The target is a PqqD family protein from Burkholderia, and the binder is an 83-residue minibinder.

Target sequence: MKVKPIDNGLSCIIFNRDARTLHQLNTAAWFILEICNQRSPDEIEKLVHDTGLTLQAHEILDCLCALKKIGAISIAP

Starting binder: SLPRPEAAEFITEVLAPEFARKNRELLEAHGGEEHENVKMRMPVEEFKRIIRELLEDEEWFELFLELAEEVAAEIRRERGESQ

The two are predicted to dock like this:
Amino acid sequence: MKVKPIDNGLSCIIFNRDARTLHQLNTAAWFILEICNQRSPDEIEKLVHDTGLTLQAHEILDCLCALKKIGAISIAP
Amino acid sequence: SLPRPEAAEFITEVLAPEFARKNRELLEAHGGEEHENVKMRMPVEEFKRIIRELLEDEEWFELFLELAEEVAAEIRRERGESQ
Repeated sequence: MKVKPIDNGLSCIIFNRDARTLHQLNTAAWFILEICNQRSPDEIEKLVHDTGLTLQAHEILDCLCALKKIGAISIAP
Repeated sequence: SLPRPEAAEFITEVLAPEFARKNRELLEAHGGEEHENVKMRMPVEEFKRIIRELLEDEEWFELFLELAEEVAAEIRRERGESQ
């Protein structure tokens, strides 16, 4: 998995060489990707809120699901 | 052996359809749902625009050239097997 910041760091491109897939993440999805590792869902929601992003809990969960589908994250037990 | 502008066009024309196809296959495997924050479906012309921007970076140019040669070789082998 390879990541390239674009739009002066406001969004990024995610490239998976093995799957040959290429996706664009907006600012919110990229932020969630950067903060989701080793954090509980409650901690993620609090950090999102503290930054002033207006994402609801179900929108965060939908984003995490999409990130898993593209292979950017894996589910921990 | 290709001049850099011709190599960039080769990479773009080979990889844009491949990314579009692979992204569509992934999207369909997961029920076809679009996500506002994680773009999975894009027209081929959008892939071409993104690839051209990425190719300004030398590391990405070398990476995508290698991949484009792999994809083109696979297409050639598939045609050869059909004969």

Every structure and every effect described here was computed from models of the interface; none was measured in an experiment.

I wonder if you could help me understand what E74K, on the binder's third helix, does to how well the binder recognises the target. The baseline here is the starting design.

Result: Predicted recognition looks essentially the same, so the baseline stays. E74 forms a salt bridge with the target's R20. K74 puts a positive charge near that arginine instead, which should be unfavourable. The small effect suggests that this one salt bridge, near the end of the helix, carries little of the predicted binding.

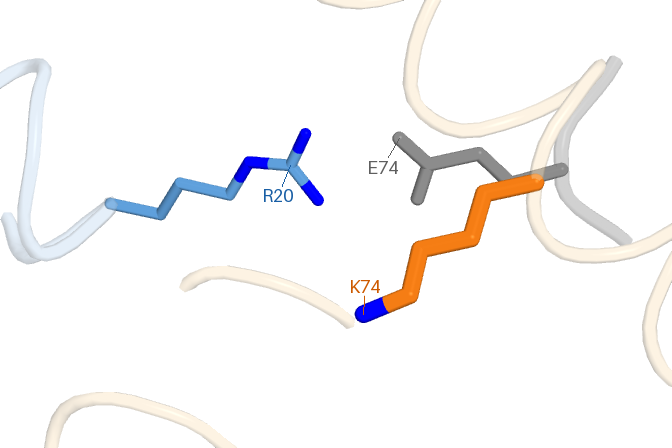
E74K beside the target's R20, with the old side chain in gray, the new one in orange and the target in blue. These views use one predicted model apiece and draw its polar contacts as dashes; some don't hold up in repeat predictions, and the text doesn't count them.

Is it true that N23L/F64Y, one edit on helix 1 and one on helix 3, would leave binding to the target unaffected?

Result: No, predicted binding would drop sharply, and the baseline is kept. In the baseline, N23's side chain hydrogen-bonds to the backbone of the target's L22, while F64 sits against F15 and L22. The mutant gives no reliable model of the complex, so its new contacts can't be read. Leucine cannot make N23's hydrogen bond, and tyrosine adds a polar group to a greasy contact. Either could be to blame, and this mutant doesn't separate them.

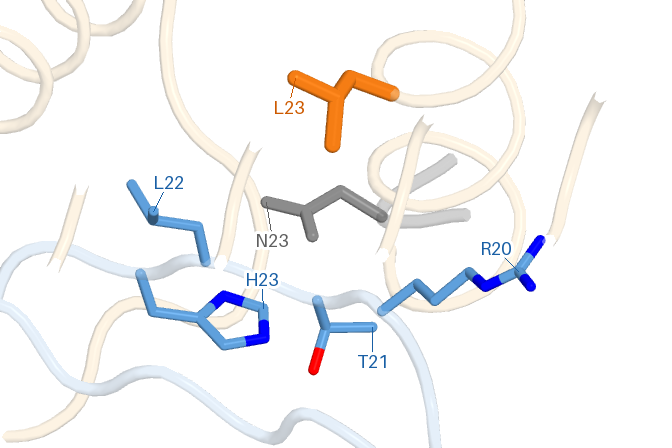
N23L laid onto the earlier design's pose, near the target's R20, T21, L22 and H23.

Is binding to the target preserved in the F19R/E66D/E74Q variant, with one edit on helix 1 and two on helix 3?

Result: No, it's predicted to be much reduced, and the baseline doesn't change. F19 lies against the target's F15, R20 and L22, E66 pairs with R17, and E74 pairs with R20. Again the modelled complex is too uncertain to show what replaces them. A likely contributor is F19R, which swaps an aromatic ring for a positive charge in a spot next to R20, but the three edits were made together.

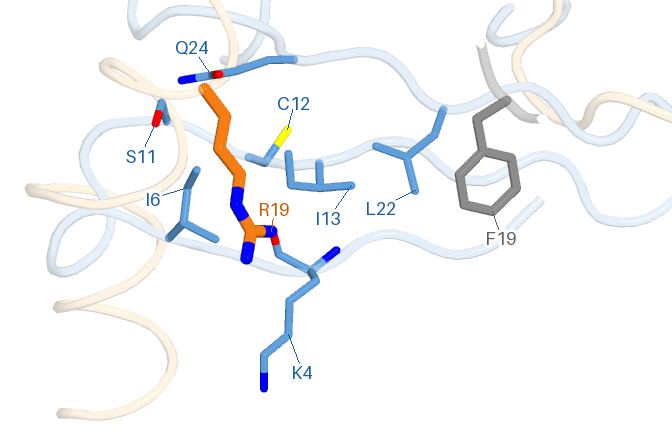
F19R laid onto the earlier design's pose, with the target's I13, L22 and Q24 among the residues drawn.

Describe the binding consequence of the N23W/H30K/H35M variant. The first two edits are on helix 1 and the third is in the loop after it.

Result: Decline, by prediction, so the baseline holds. N23's hydrogen bond to the L22 backbone is gone, and W23 rests on the target's H23 instead. K30 still touches K69, and M35 still touches A66. Nearby, the binder's K39 loses its backbone hydrogen bond to H23, and V38 and M40 each lose a contact. Tryptophan is bulky and can't replace the asparagine's bond to L22, which may explain part of the drop, though the edits aren't separated.

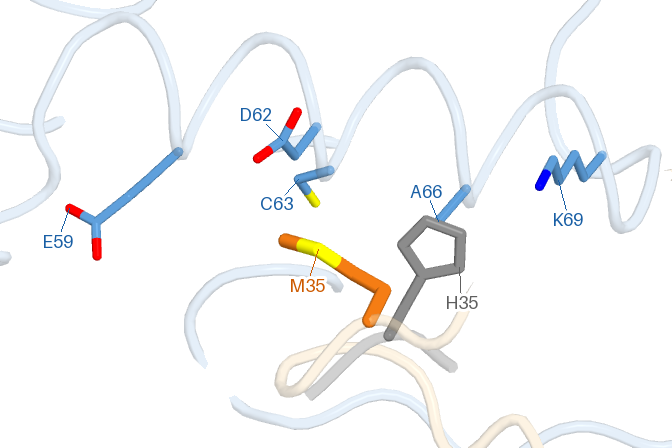
H35M near the target's D62, C63 and A66.

I wonder if you could help me understand the effect of E59Q, at the start of helix 3, on how well the binder recognises the target.

Result: Recognition looks essentially the same in the prediction, and the baseline remains. E59 forms a salt bridge with the target's K2. Glutamine is similar in size but neutral, so that pairing goes, and Q59 has no lasting contact of its own. N23 picks up contacts with T21 and H23, while K39 loses its backbone hydrogen bond to H23. The charge at position 59 seems to be worth little by itself.

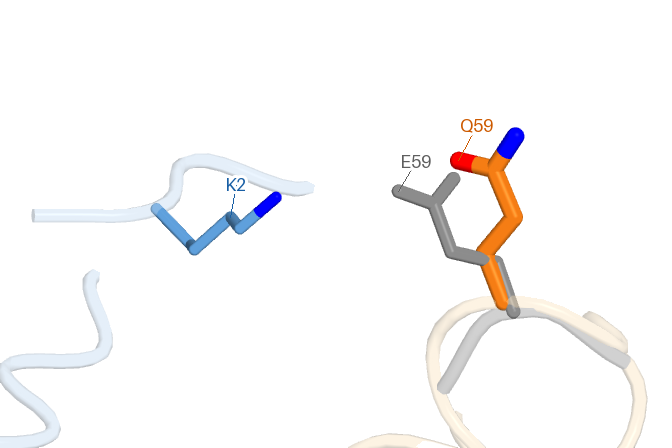
E59Q beside the target's K2.

Is it true that N37G, in the loop between the first two helices, would leave binding to the target unaffected?

Result: No, predicted binding would rise, and N37G is carried into the baseline. N37 pairs with the target's N26 through its backbone and also uses its side chain there. G37 gives up the side-chain contacts but keeps the backbone pairing. The backbone link is probably the part that counts, with the smaller residue easier to fit against the target.

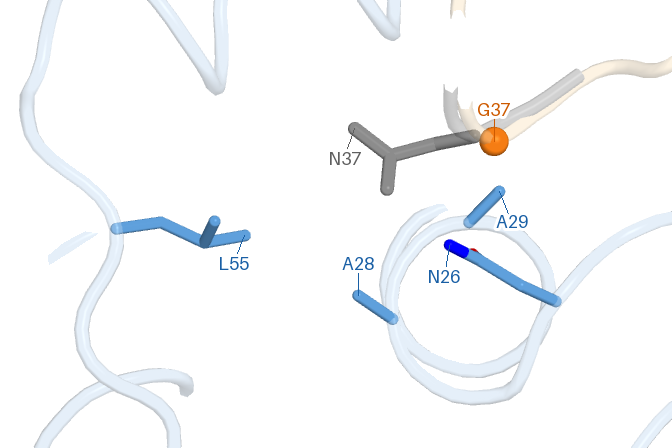
N37G near the target's N26, A28, A29 and L55.

Is binding to the target preserved in the I50L variant, an edit on helix 2?

Result: Yes, essentially preserved in the prediction, and the baseline stays as it is. I50 rests on the target's I13. L50 keeps that contact and also reaches L22. The two side chains are equally greasy and nearly the same size, so a small effect is reasonable.

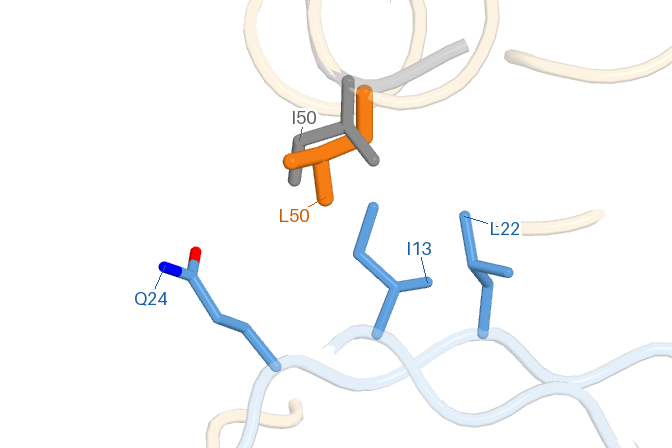
I50L near the target's I13, L22 and Q24.

Describe the binding consequence of the L26H variant, on helix 1.

Result: None, or close to it, as predicted; the baseline is retained. L26 lies against the target's I70. H26 gives that up, touches T21 instead, and its side chain hydrogen-bonds to the backbone of K69. Elsewhere the binder's R49 and E53 both engage D7, while K39 loses its backbone hydrogen bond to H23. A greasy contact seems to have been traded for polar ones at little net cost.

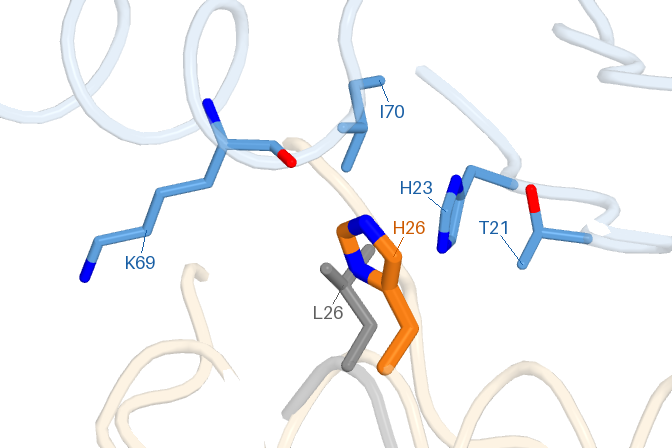
L26H near the target's T21, H23, K69 and I70.

I wonder if you could help me understand the effect of R41Y/I50L, a loop edit paired with one on helix 2, on how well the binder recognises the target.

Result: Predicted recognition looks essentially the same, and the baseline is unchanged. Neither R41 nor Y41 has a lasting contact with the target. L50 again holds I13 and adds L22. L26, E33 and M40 all gain contacts with the target's K69, E33 through a salt bridge, yet these extras bring no clear predicted benefit.

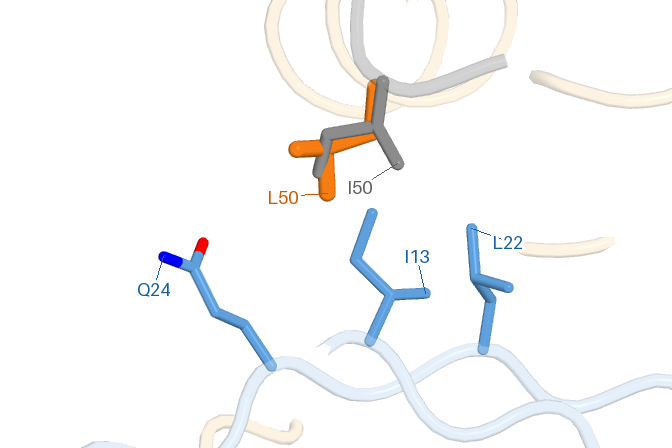
I50L, from the R41Y/I50L mutant, near the target's I13, L22 and Q24.

Is it true that M42I/L54W/F64M, with edits in the loop, on helix 2 and on helix 3, would leave binding to the target unaffected?

Result: No, predicted binding would drop steeply, and the baseline stands. The contacts don't account for it well. I42 stays at the edge of the interface, as M42 did. W54 keeps L54's contacts with K4 and I13 and adds F15 and L22. M64 still touches F15, as F64 did. One possible cost is the loss of an aromatic ring beside F15, but the bulk of W54 is just as plausible.

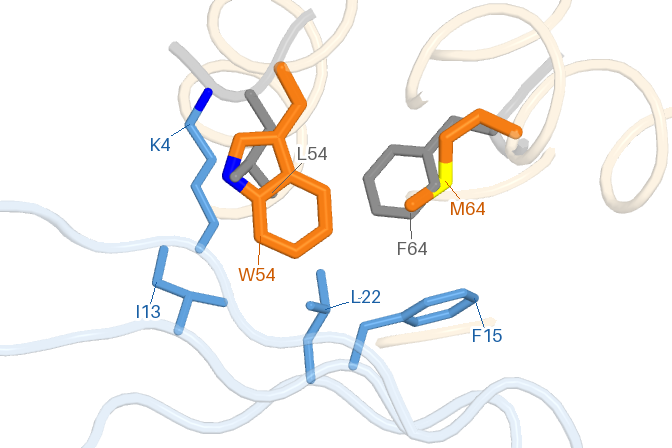
L54W and F64M near the target's K4, I13, F15 and L22.

Is binding to the target preserved in the F64D variant, a single edit on helix 3?

Result: No, it's predicted to be greatly reduced, and the baseline doesn't move. F64 sits against the target's F15. D64 has no lasting contact, and the binder settles in a different position on the target. A small, negatively charged side chain is a poor stand-in for an aromatic ring facing another aromatic ring. With only one edit made, the predicted loss belongs to position 64.

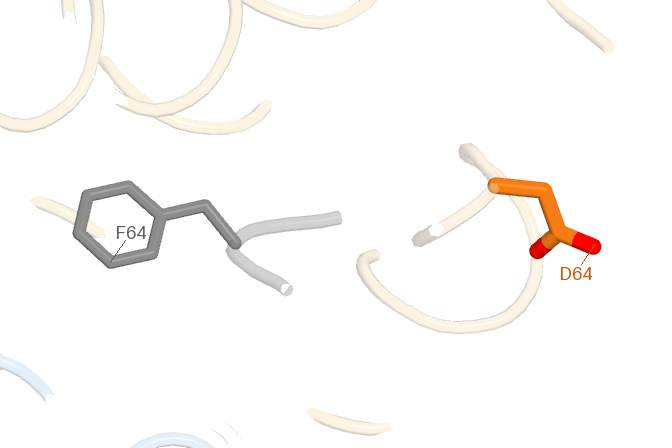
F64D, with the old binder laid onto the new pose and no target residue close enough to be drawn.

Describe the binding consequence of the E46R/L54A variant, both edits on helix 2.

Result: None of note, by prediction, so the baseline is kept. Position 46 only skirts the target's Q24 with either residue. L54 touches K4 and I13, and the smaller A54 keeps just K4. W60 gains a contact with I13, which may make up for some of the lost surface, while L63 loses its contact with F15.

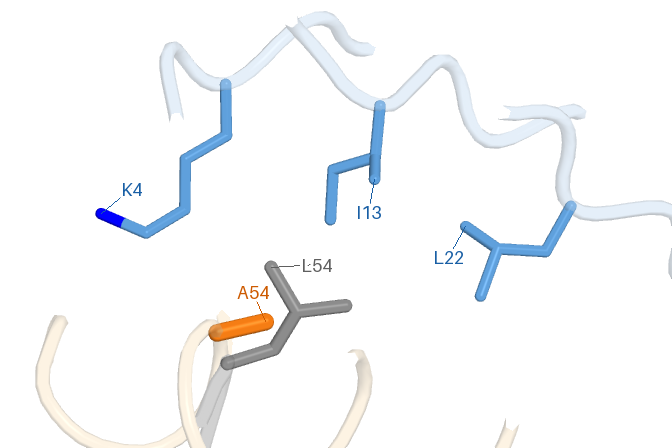
L54A near the target's K4, I13 and L22.

I wonder if you could help me understand the effect of A20E/H35N/E53L, spread over helix 1, the loop and helix 2, on how well the binder recognises the target.

Result: Recognition improves in the prediction, and all three edits join the baseline. Position 20 has no lasting target contact before or after. H35 touches D62, C63 and A66, while the smaller N35 keeps only A66. E53 was at the fringe of the target's I6, and L53 rests on it. A greasy side chain suits isoleucine better than a charged one, so E53L may help, but no mutant isolates it.

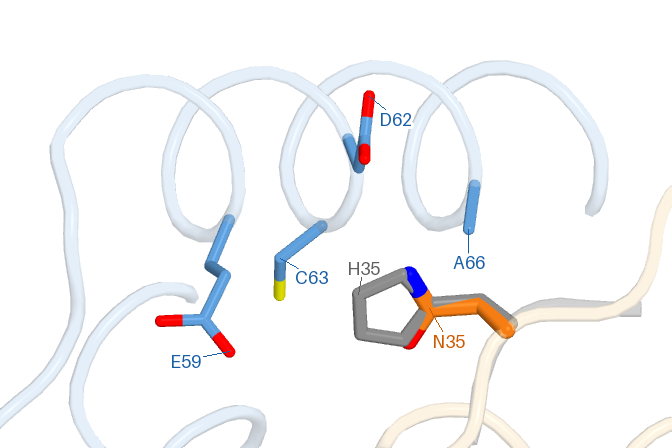
H35N near the target's D62, C63 and A66.

Is it true that F19I/N35K/E66W, on helix 1, the loop and helix 3, would leave binding to the target unaffected?

Result: Yes, essentially unaffected as predicted, and the baseline stays. I19 keeps F19's contacts with F15 and L22 but loses R20. K35 regains D62 and C63 alongside A66. W66 gives up E66's salt bridge with R17 and hardly meets it. L53 also loses I6. Isoleucine is still greasy, which may be why position 19 tolerates it here, though gains and losses could be cancelling out.

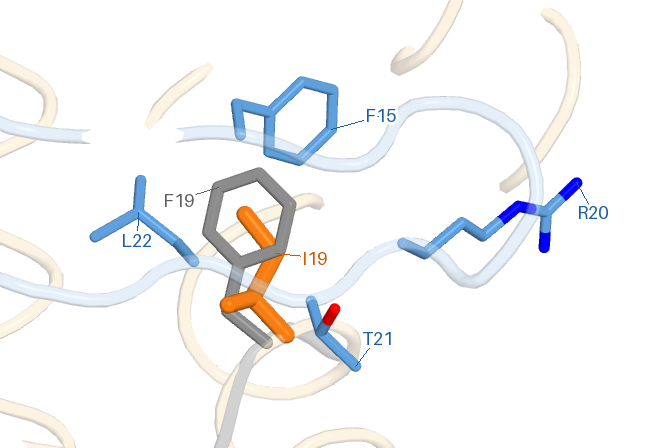
F19I near the target's F15, R20, T21 and L22.

Is binding to the target preserved in the H30G variant, on helix 1?

Result: Yes, essentially preserved in the prediction, and the baseline carries on without the edit. H30 rests on the target's K69, while G30, with no side chain, only grazes it. That contact appears to contribute little.

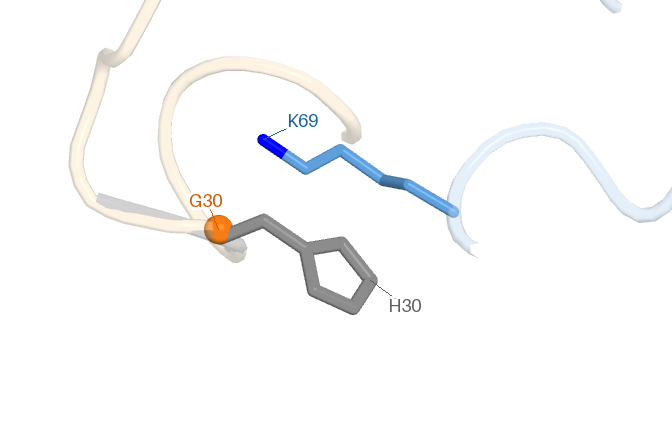
H30G beside the target's K69.

Describe the binding consequence of the H30G/G80R variant, which adds an edit near the end of helix 3.

Result: Improvement, as predicted, and both edits enter the baseline. G30 again barely meets K69, and neither G80 nor R80 has a lasting target contact. L26 and M40 gain contacts with K69, while M40 loses I70. Since H30G alone changed little, the gain seems to depend on G80R, but the contacts don't show how.

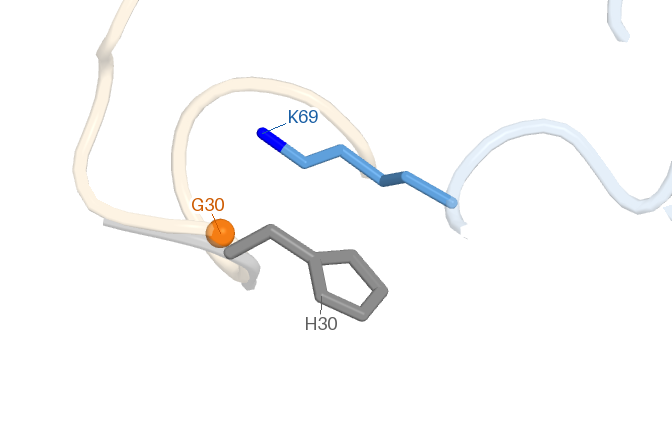
H30G, from the H30G/G80R mutant, beside the target's K69.

I wonder if you could help me understand the effect of K22I/L67W, on helices 1 and 3, on how well the binder recognises the target.

Result: Recognition suffers badly in the prediction, and the baseline is unchanged. I22 still touches the target's R20, and W67 still touches F15 and R20, as the old residues did. What goes is E18's contact and salt bridge with R20, along with N23's contact with T21. Losing a charge pair on R20 may be part of the cost, but it's unclear which edit causes it.

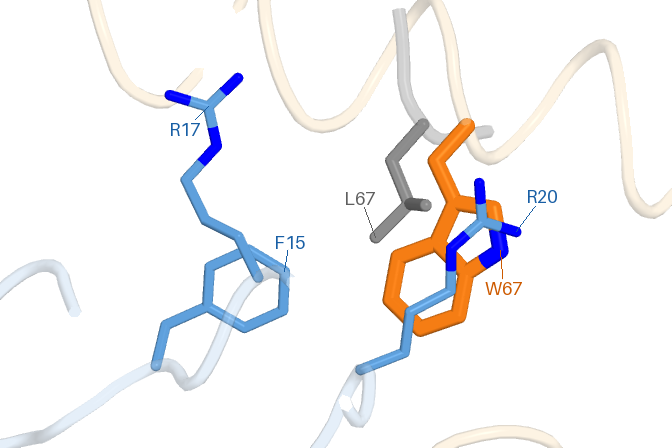
L67W near the target's F15, R17 and R20.

Is it true that N23F, on helix 1, would leave binding to the target unaffected?

Result: No, predicted binding would drop sharply, and the baseline stays. N23 touches the target's T21, and its side chain hydrogen-bonds to the L22 backbone. F23 loses both and lies against H23 instead. Phenylalanine has no polar group in its side chain to replace that bond, which is the likeliest reason.

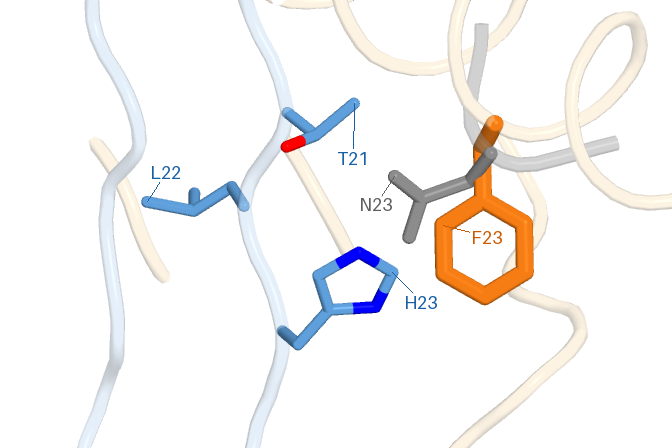
N23F near the target's T21, L22 and H23.

The best design overall is therefore the starting binder with A20E/H30G/H35N/N37G/E53L/G80R, and it is predicted to bind far better than the start.

Final binder: SLPRPEAAEFITEVLAPEFERKNRELLEAGGGEENEGVKMRMPVEEFKRIIRLLLEDEEWFELFLELAEEVAAEIRRERRESQ

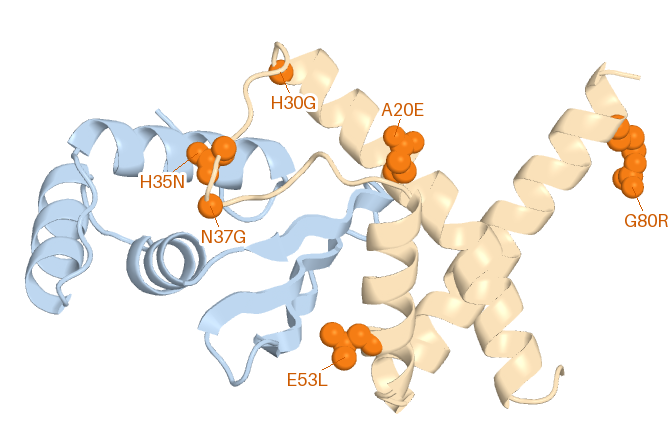
The whole final complex, with the target in pale blue, the binder in pale orange and the side chains that differ from the start as orange spheres.

What does this target want from a binder? The predictions favor a greasy face against the target's F15, I13 and L22, supplied by F19, F47, I50, L54, W60, L63, F64 and L67. F64 has the clearest support: aspartate there is predicted to be very costly, and the tyrosine and methionine mutants also fell, though alongside other edits. Position 50 accepts leucine for isoleucine. Position 19 seems to need a greasy side chain, with isoleucine tolerated and arginine suspect, both in combinations.

Position 23 is best left as asparagine, whose side chain reaches the L22 backbone. Phenylalanine alone is predicted to do serious harm, and the leucine and tryptophan mutants declined too. In the loop, glycine at 37 is favored, keeping the backbone pairing with N26.

Acidic side chains on helix 3 suit the target's K2, R17 and R20, but no single one looks decisive: E59Q and E74K changed little. Contacts with K69 from position 30 also seem dispensable. The things to avoid are a charge at 64, a large greasy residue at 23 and, more tentatively, a positive charge at 19. G80R is a reminder that a helpful edit may have no visible contact to explain it.